The binder, a nanobody, covers a mostly helical patch on a hemerythrin-like domain-containing protein from Sphingobium. The patch offers a tryptophan and other nonpolar side chains, along with arginines and aspartates.

Target sequence: MDLDELRRQHAEIGLTARALERAVAEEYQPEGVARLRWQLARQLLTHVALEDRIFYPTLKRSPEASTRDHATALEKELGALGERFRAYMTDWSDMRIGREWPAFCVETRLILDMLMERVGREDRLFDTLSQRRGIDRSPAARSA

Starting nanobody: EVQLVESGGGLVQAGGSLRLSCVASGITLEDDVIAWYRQPPGNERDWVATILLEFEFYADSVKGRFTVSRDNAKNTLYLQMNSLEPEDTATYYCWDEDNQIWGQGTLVTVSS

Structure prediction before any mutation:
Amino acid sequence: MDLDELRRQHAEIGLTARALERAVAEEYQPEGVARLRWQLARQLLTHVALEDRIFYPTLKRSPEASTRDHATALEKELGALGERFRAYMTDWSDMRIGREWPAFCVETRLILDMLMERVGREDRLFDTLSQRRGIDRSPAARSA
Amino acid sequence: EVQLVESGGGLVQAGGSLRLSCVASGITLEDDVIAWYRQPPGNERDWVATILLEFEFYADSVKGRFTVSRDNAKNTLYLQMNSLEPEDTATYYCWDEDNQIWGQGTLVTVSS
């Protein structure tokens, strides 16, 4: 299980989310909003797919019931966030964003807050897993 | 040298179907966010559909009638348009969000 890759993906998501947060703080729609939205979508959906396929199934096989229960709860919440994020992307076409900029900004801030809260919870979980016996890292693709 | 080329547009009667193609050269579409847009006569360009990884996103006006897909071996994006209506008359454009490149467009005319 490569916790360093998961952390790297969290950092990338955080950078894009912050850029989008800054964009929606503007009174008028700046250039590049669509690019930031789709960049975030790719980063988030890629990350969620990795967690669903590898990370959460591994934790759900833990010998500790508390770890299994915590992983199950987090996985369910992650699925709901992914569904809400996909709906958010579809509901806000480029044309609607231009026509309803203030409403788009409000909903974008809500989605970003939910996303970053989840990232923070996962970061704390990664820290706990790393601290049990030191850093547990998969062999990196950096073989050379 | 980098370009997107749409084809498959034409005249079709209401209720008919068309399949549009967007062939990329000089870039690889596989991991890009790629979209279809359309510009009805006298109107602004409007979003139709986007493909991102295995995910497909559709505007409400085309959901259930249009299907976007990608053939990575042919470096080609498709738009299958079924149950066409006169309101679908537009020039259809392919857009690569990652490279910020438009195609030149293909005209679709739906007669009543």
């Amino acid at each position: 299980m490569d916790l360093d890759e998961l952390r790297r993906q969290h950092a990338e998501i955080g950078l894009t989310a912050r850029a989008l947060e800054r964009a929606v703080a503007e009174e008028y729609q700046p250039e590049g909003v669509a690019r930031l939205r789709w960049q975030l979508a790719r980063q988030l959906l890629t990350h969620v797919a990795l967690e669903d396929r590898i990370f959460y199934p591994t934790l759900k096989r833990s010998p500790e019931a508390s770890t299994r229960d915590h992983a199950t709860a987090l996985e369910k919440e992650l699925g709901a966030l992914g569904e809400r994020f996909r709906a958010y992307m579809t509901d806000w076409s480029d044309m609607r964003i231009g026509r309803e900029w203030p409403a788009f900004c409000v909903e974008t801030r809500l989605i970003l807050d939910m996303l970053m809260e989840r990232v923070g919870r996962e970061d704390r979980l990664f820290d706990t897993l790393s601290q049990r016996r030191g850093i547990d890292r998969s062999p990196a693709a950096r073989s050379a | 040298e980098v370009q997107l080329v749409e084809s498959g547009g034409g005249l079709v009667q209401a209720g008919g179907s068309l399949r549009l193609s967007c062939v990329a050269s000089g870039i690889t579409l596989e991991d890009d966010v790629i979209a279809w847009y359309r510009q009805p006569p006298g109107n602004e360009r409007d979003w139709v559909a986007t493909i991102l990884l295995e995910f497909e996103f559709y505007a409400d006006s085309v959901k259930g009638r249009f299907t976007v897909s990608r053939d990575n071996a042919k470096n080609t994006l498709y738009l299958q348009m079924n149950s066409l209506e006169p309101e679908d008359t537009a020039t259809y454009y392919c857009w690569d969000e990652d490279n910020q490149i438009w195609g030149q467009g293909t005209l679709v005319t739906v007669s009543s």

At the start, all three CDR loops touch target W38, while the framework meets target S93, D94 and M95. Every swap is in the nanobody, which is numbered sequentially rather than by an antibody scheme. All structures and outcomes here are a model's predictions, untested by experiment.

## Position 57, lysine

Binder F57 rests against target W38, L45, R86 and M89. What does F to K at position 57 do?

Prediction: The mutant is far less likely to bind, by the model, and has no reliable pose. A flexible, charged chain probably cannot replace the ring on this largely nonpolar surface.

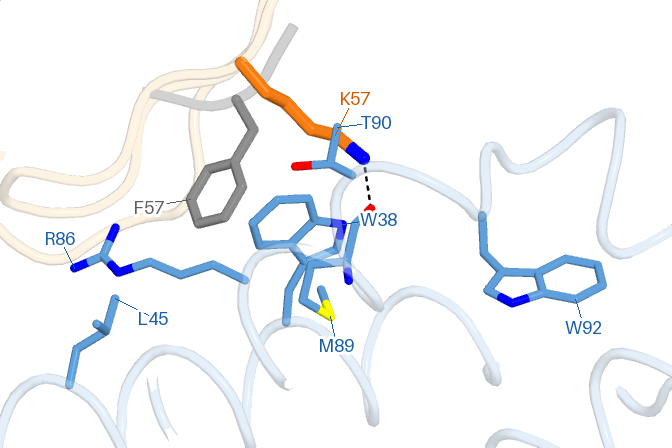
F to K at position 57 near target W38, L45, R86 and M89, with the old side chain gray, the new one orange and target residues blue. Each close-up shows one of several predicted models, with close polar atoms joined by dashes; the text goes by what most predictions agree on, which may be fewer bonds.

## Positions 50 and 52

Binder T50 touches target W38, and binder L52 touches target W38, A41 and R42. What about T to M at position 50 with L to D at position 52?

Prediction: By the model, binding is much less likely, and no clear pose emerges. Burying aspartate's charge or crowding the tryptophan could each be responsible.

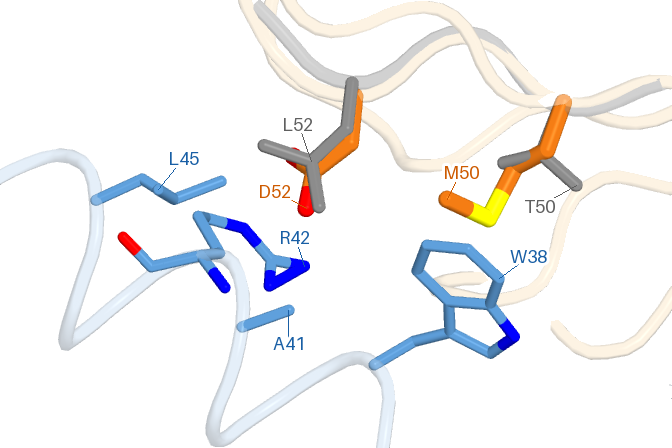
T to M at position 50 and L to D at position 52, overlaid on the earlier pose near target W38, A41 and R42.

## Position 50, phenylalanine

What if T to F at position 50 alone replaces the small side chain beside target W38?

Prediction: This mutant is far less likely to bind, and the model cannot place it confidently. Aromatic rings can stack, but there may be no room for one here.

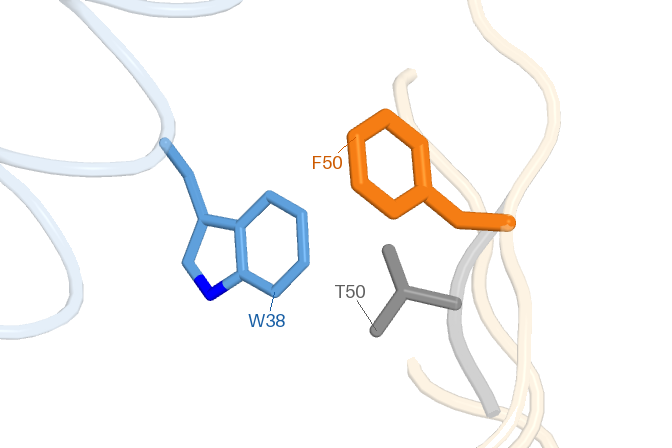
T to F at position 50 beside target W38.

## Positions 50 and 57

Binder T50 and F57 both lean on target W38. How does T to Y at position 50 fare with F to Q at position 57?

Prediction: The model finds binding much less likely and settles on no pose. Added bulk at 50 and lost nonpolar surface at 57 are both plausible causes.

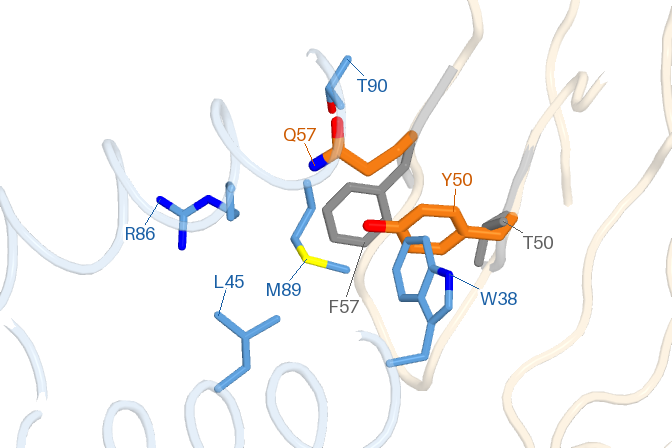
T to Y at position 50 and F to Q at position 57, overlaid on the earlier pose near target W38, L45 and M89.

## Position 57, tyrosine

F to Y at position 57 adds a hydroxyl to the ring lying against target W38, L45, R86 and M89. What follows?

Prediction: Binding becomes far less likely, by the model, with no dependable pose. The site may be too snug for the hydroxyl, or may bury it without a hydrogen-bond partner.

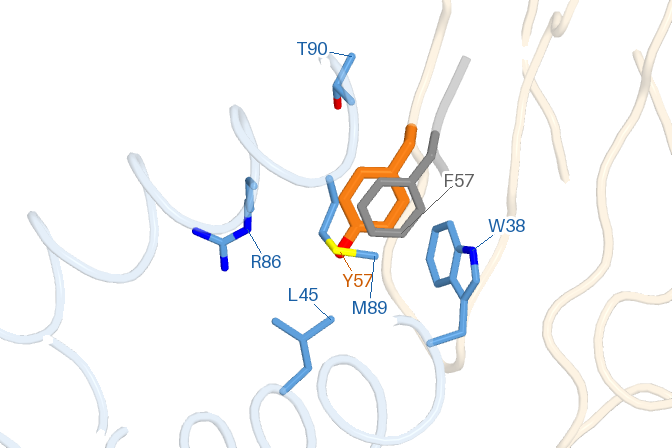
F to Y at position 57 among target W38, L45, R86 and M89.

## Positions 33 and 57

Binder V33, like F57, contacts target W38. What comes of V to L at position 33 with F to S at position 57?

Prediction: The pair leaves the nanobody much less likely to bind, by the model, and its placement uncertain. Losing the ring is the likelier cause, given the single swaps at 57, though leucine's effect is not isolated.

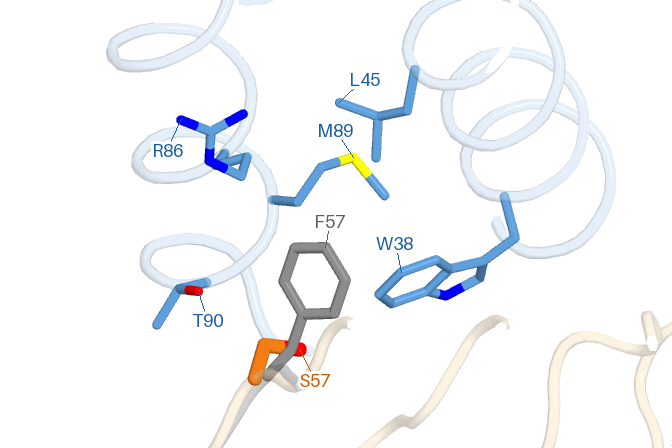
F to S at position 57, overlaid on the earlier pose near target W38, L45 and M89.

## Positions 50, 53 and 58

Binder T50 meets target W38, while binder L53 and Y58 graze target T46 and T90, respectively. What about T to E at position 50, L to A at position 53 and Y to F at position 58?

Prediction: By the model, this mutant is far less likely to bind and lacks a convincing pose. A charge against the tryptophan is one suspect, but the other swaps may contribute.

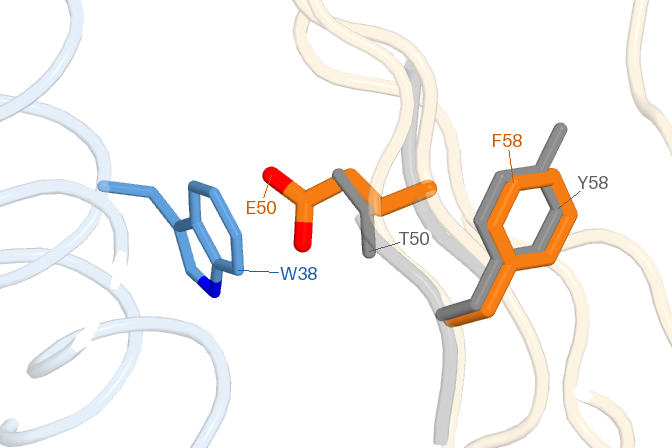
T to E at position 50 and Y to F at position 58, overlaid on the earlier pose with target W38.

## Position 55, tyrosine

Binder F55 lies against target L45 and R86. What does F to Y at position 55 do?

Prediction: The mutant is more likely to bind, by the model, and replaces the starting nanobody as the best design so far. Y55 touches the same two residues, so the contacts do not explain the gain.

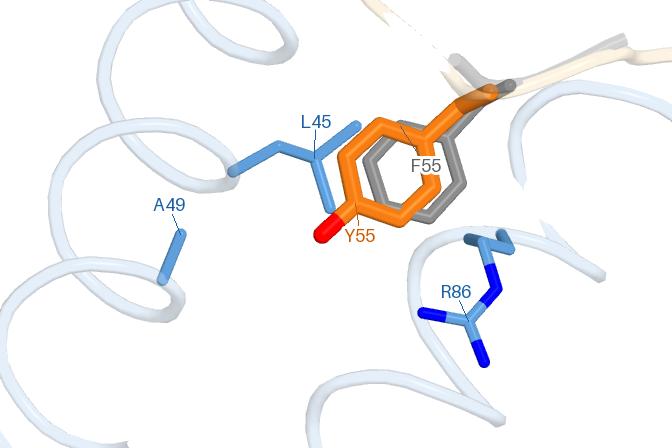
F to Y at position 55 near target L45, A49 and R86.

## Position 54, glycine

Binder E54 has no lasting contact with the target. With Y55 in place, what does E to G at position 54 change?

Prediction: Binding is about as likely as before, by the model, and the swap is not kept. G54 makes no steady contact either, which may explain the tolerance. Elsewhere, binder W47 gains contact with target W38.

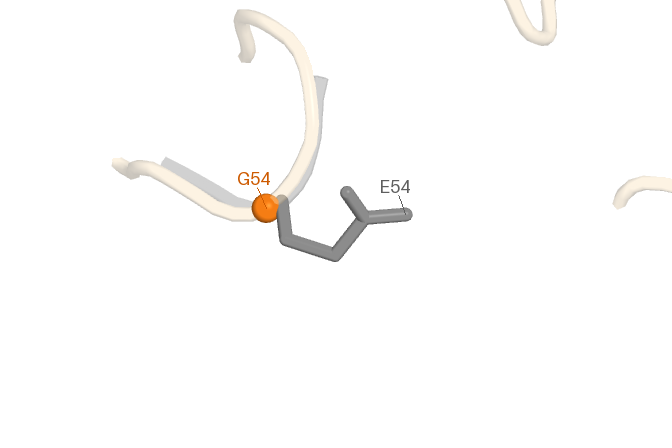
E to G at position 54, with no target residue close enough to draw.

## Position 58, histidine

Binder Y58 only brushes target T90. How does Y to H at position 58 fare?

Prediction: The model sees little change in the likelihood of binding, so Y58 stays. Histidine brushes the same threonine, suggesting a peripheral position, and binder L53 now rests on target L45.

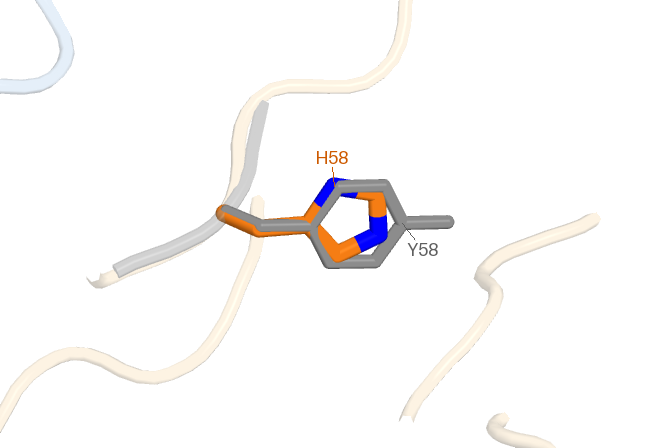
Y to H at position 58, with no target residue within drawing range.

## Positions 33 and 34

Binder V33 touches target W38, while binder I34 has no regular target partner. What about V to I at position 33 with I to L at position 34?

Prediction: Together they make binding more likely, by the model, and both are carried forward. I33 reaches target R42 as well as W38, while L34 remains out of contact. Isoleucine's extra carbon may fill a gap, though neither swap is tested alone.

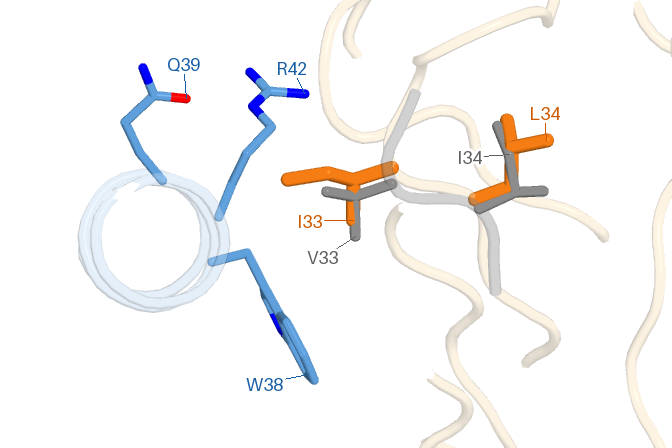
V to I at position 33 and I to L at position 34, with target W38, Q39 and R42.

## Positions 31, 50 and 57

The backbone of binder D31 hydrogen-bonds to target R42, and binder T50 and F57 adjoin target W38. What follows from D to M at position 31, T to R at position 50 and F to L at position 57?

Prediction: Compared with the best design so far, the mutant is far less likely to bind, by the model, and has no trustworthy pose. Arginine may crowd the tryptophan, and leucine may underfill the ring's space.

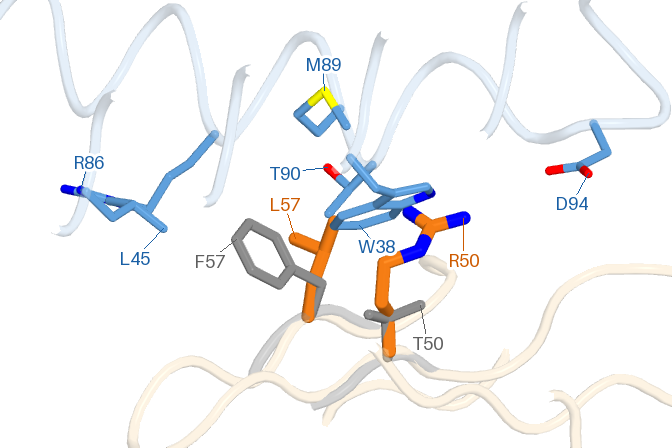
T to R at position 50 and F to L at position 57, overlaid on the earlier pose near target W38, M89 and D94.

## Positions 32 and 98

Binder D32 grazes target R42, and binder D98 forms a salt bridge with it. What about D to E at position 32 with D to N at position 98?

Prediction: The model rates this mutant less likely to bind. Neither new residue keeps a steady target contact. Neutral asparagine cannot form the salt bridge, a plausible cause, although the swap at 32 may also matter.

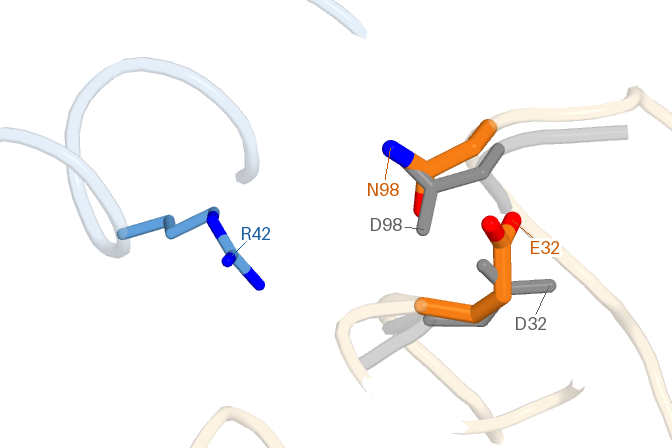
D to E at position 32 and D to N at position 98, with target R42.

## Positions 52 and 57

Binder L52 and F57 share target W38 and L45 among their partners. What happens with L to T at position 52 and F to T at position 57?

Prediction: Binding is much less likely, by the model, and the pose is unresolved. Smaller, more polar threonines probably cover this nonpolar patch poorly.

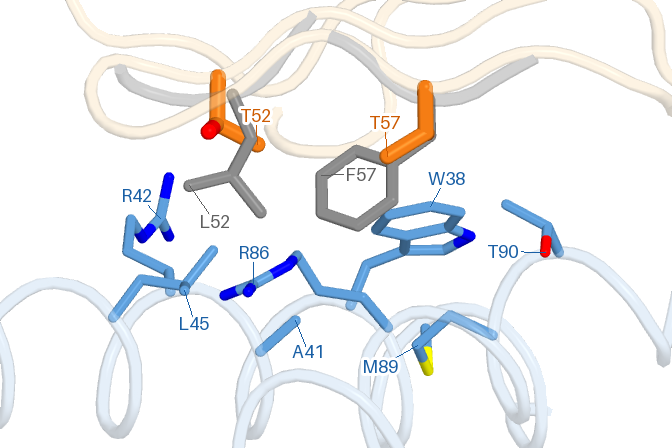
L to T at position 52 and F to T at position 57, overlaid on the earlier pose near target W38, A41, L45 and M89.

## Positions 31, 55 and 59

Binder D31 bonds through its backbone to target R42, binder Y55 touches target L45, and binder A59 has no steady contact. What about D to G at position 31, Y to K at position 55 and A to L at position 59?

Prediction: This mutant is more likely to bind, by the model, and becomes the best design so far. G31 keeps the backbone bond, K55 still meets target L45, and binder L59 skims target S93. Binder D46 gains hydrogen bonds to target S93 and the backbone of D94, while nearing that aspartate's like charge. Binder E97 loses contact with target W38. The new bonds may help, but no single swap can take the credit.

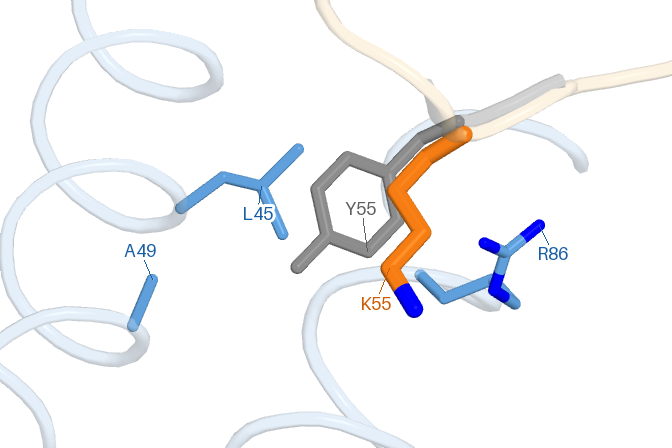
Y to K at position 55 near target L45, A49 and R86.

## Positions 31, 53 and 59

Binder G31, L53 and L59 meet target R42, L45 and, lightly, S93, respectively. What comes of G to Y at position 31, L to F at position 53 and L to Y at position 59?

Prediction: By the model, the trio makes binding far less likely, leaving no credible pose. Any of the added rings might be too bulky.

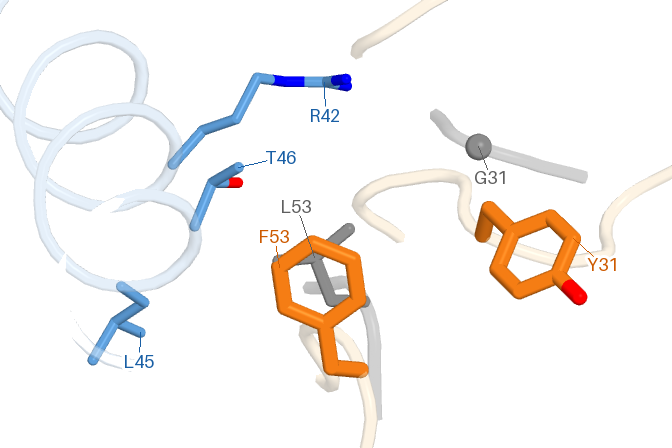
G to Y at position 31 and L to F at position 53, near target R42, L45 and T46.

## Position 32, tyrosine

Binder D32 makes glancing contact with target R42. What does D to Y at position 32 do?

Prediction: The nanobody becomes much less likely to bind, by the model. Y32 still grazes the arginine, and binder D46 is no longer close to the like charge of target D94, so the contacts do not explain the drop. Aspartate may support the loop's shape.

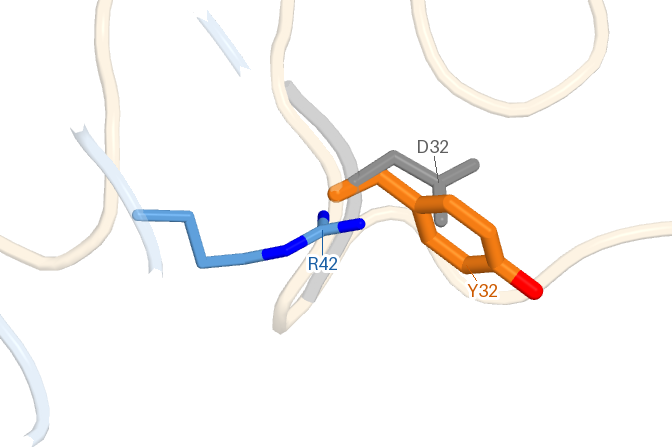
D to Y at position 32 beside target R42.

## Position 52, tyrosine

Binder L52 nestles among target W38, A41, R42 and L45. How does L to Y at position 52 fare?

Prediction: The model judges binding far less likely. The nanobody adopts a different pose, with Y52 against target L110 and M114, suggesting that tyrosine does not fit leucine's niche.

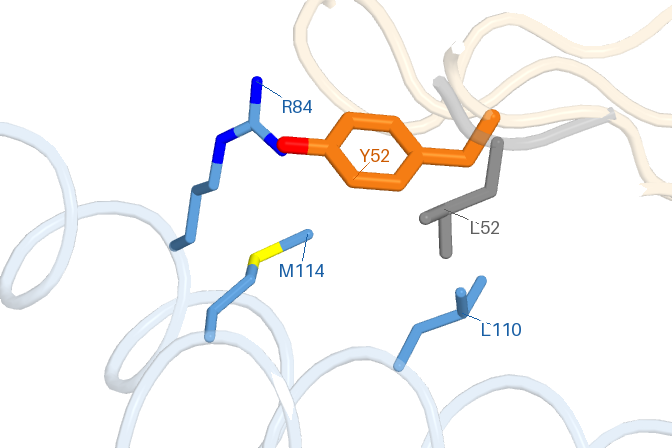
L to Y at position 52, with the old binder overlaid on the new pose near target R84, L110 and M114.

## What does this target want?

The best design overall: EVQLVESGGGLVQAGGSLRLSCVASGITLEGDILAWYRQPPGNERDWVATILLEKEFYLDSVKGRFTVSRDNAKNTLYLQMNSLEPEDTATYYCWDEDNQIWGQGTLVTVSS

It carries G31, I33, L34, K55 and L59. By the model, it is far more likely to bind than the starting nanobody, and its interface is confidently predicted.

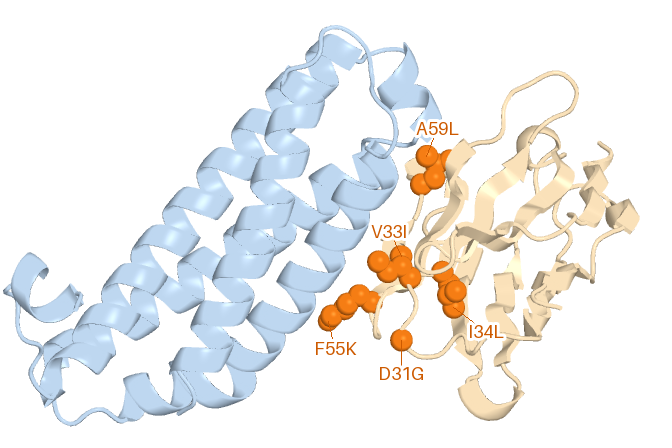
The whole final complex, with the target pale blue, the binder pale orange and side chains that differ from the start as orange spheres.

The predictions favor a close nonpolar fit around target W38 and L45, supplied by the binder's phenylalanine at 57, leucine at 52, small threonine at 50 and isoleucine at 33 (tested with L34). Target R42 pairs with binder D98 and the backbone at 31, and aspartate is favored at 32. Framework residues Y37, D46 and W47 cover target S93 to M95 through hydrogen bonds and packing.

Binder positions 54 and 58 tolerate the swaps tried, and either tyrosine or lysine at 55 can lie against target L45. The predictions argue against replacing F57, even with tyrosine, enlarging T50, putting bulky or polar residues at 52, or giving up the aspartates near target R42.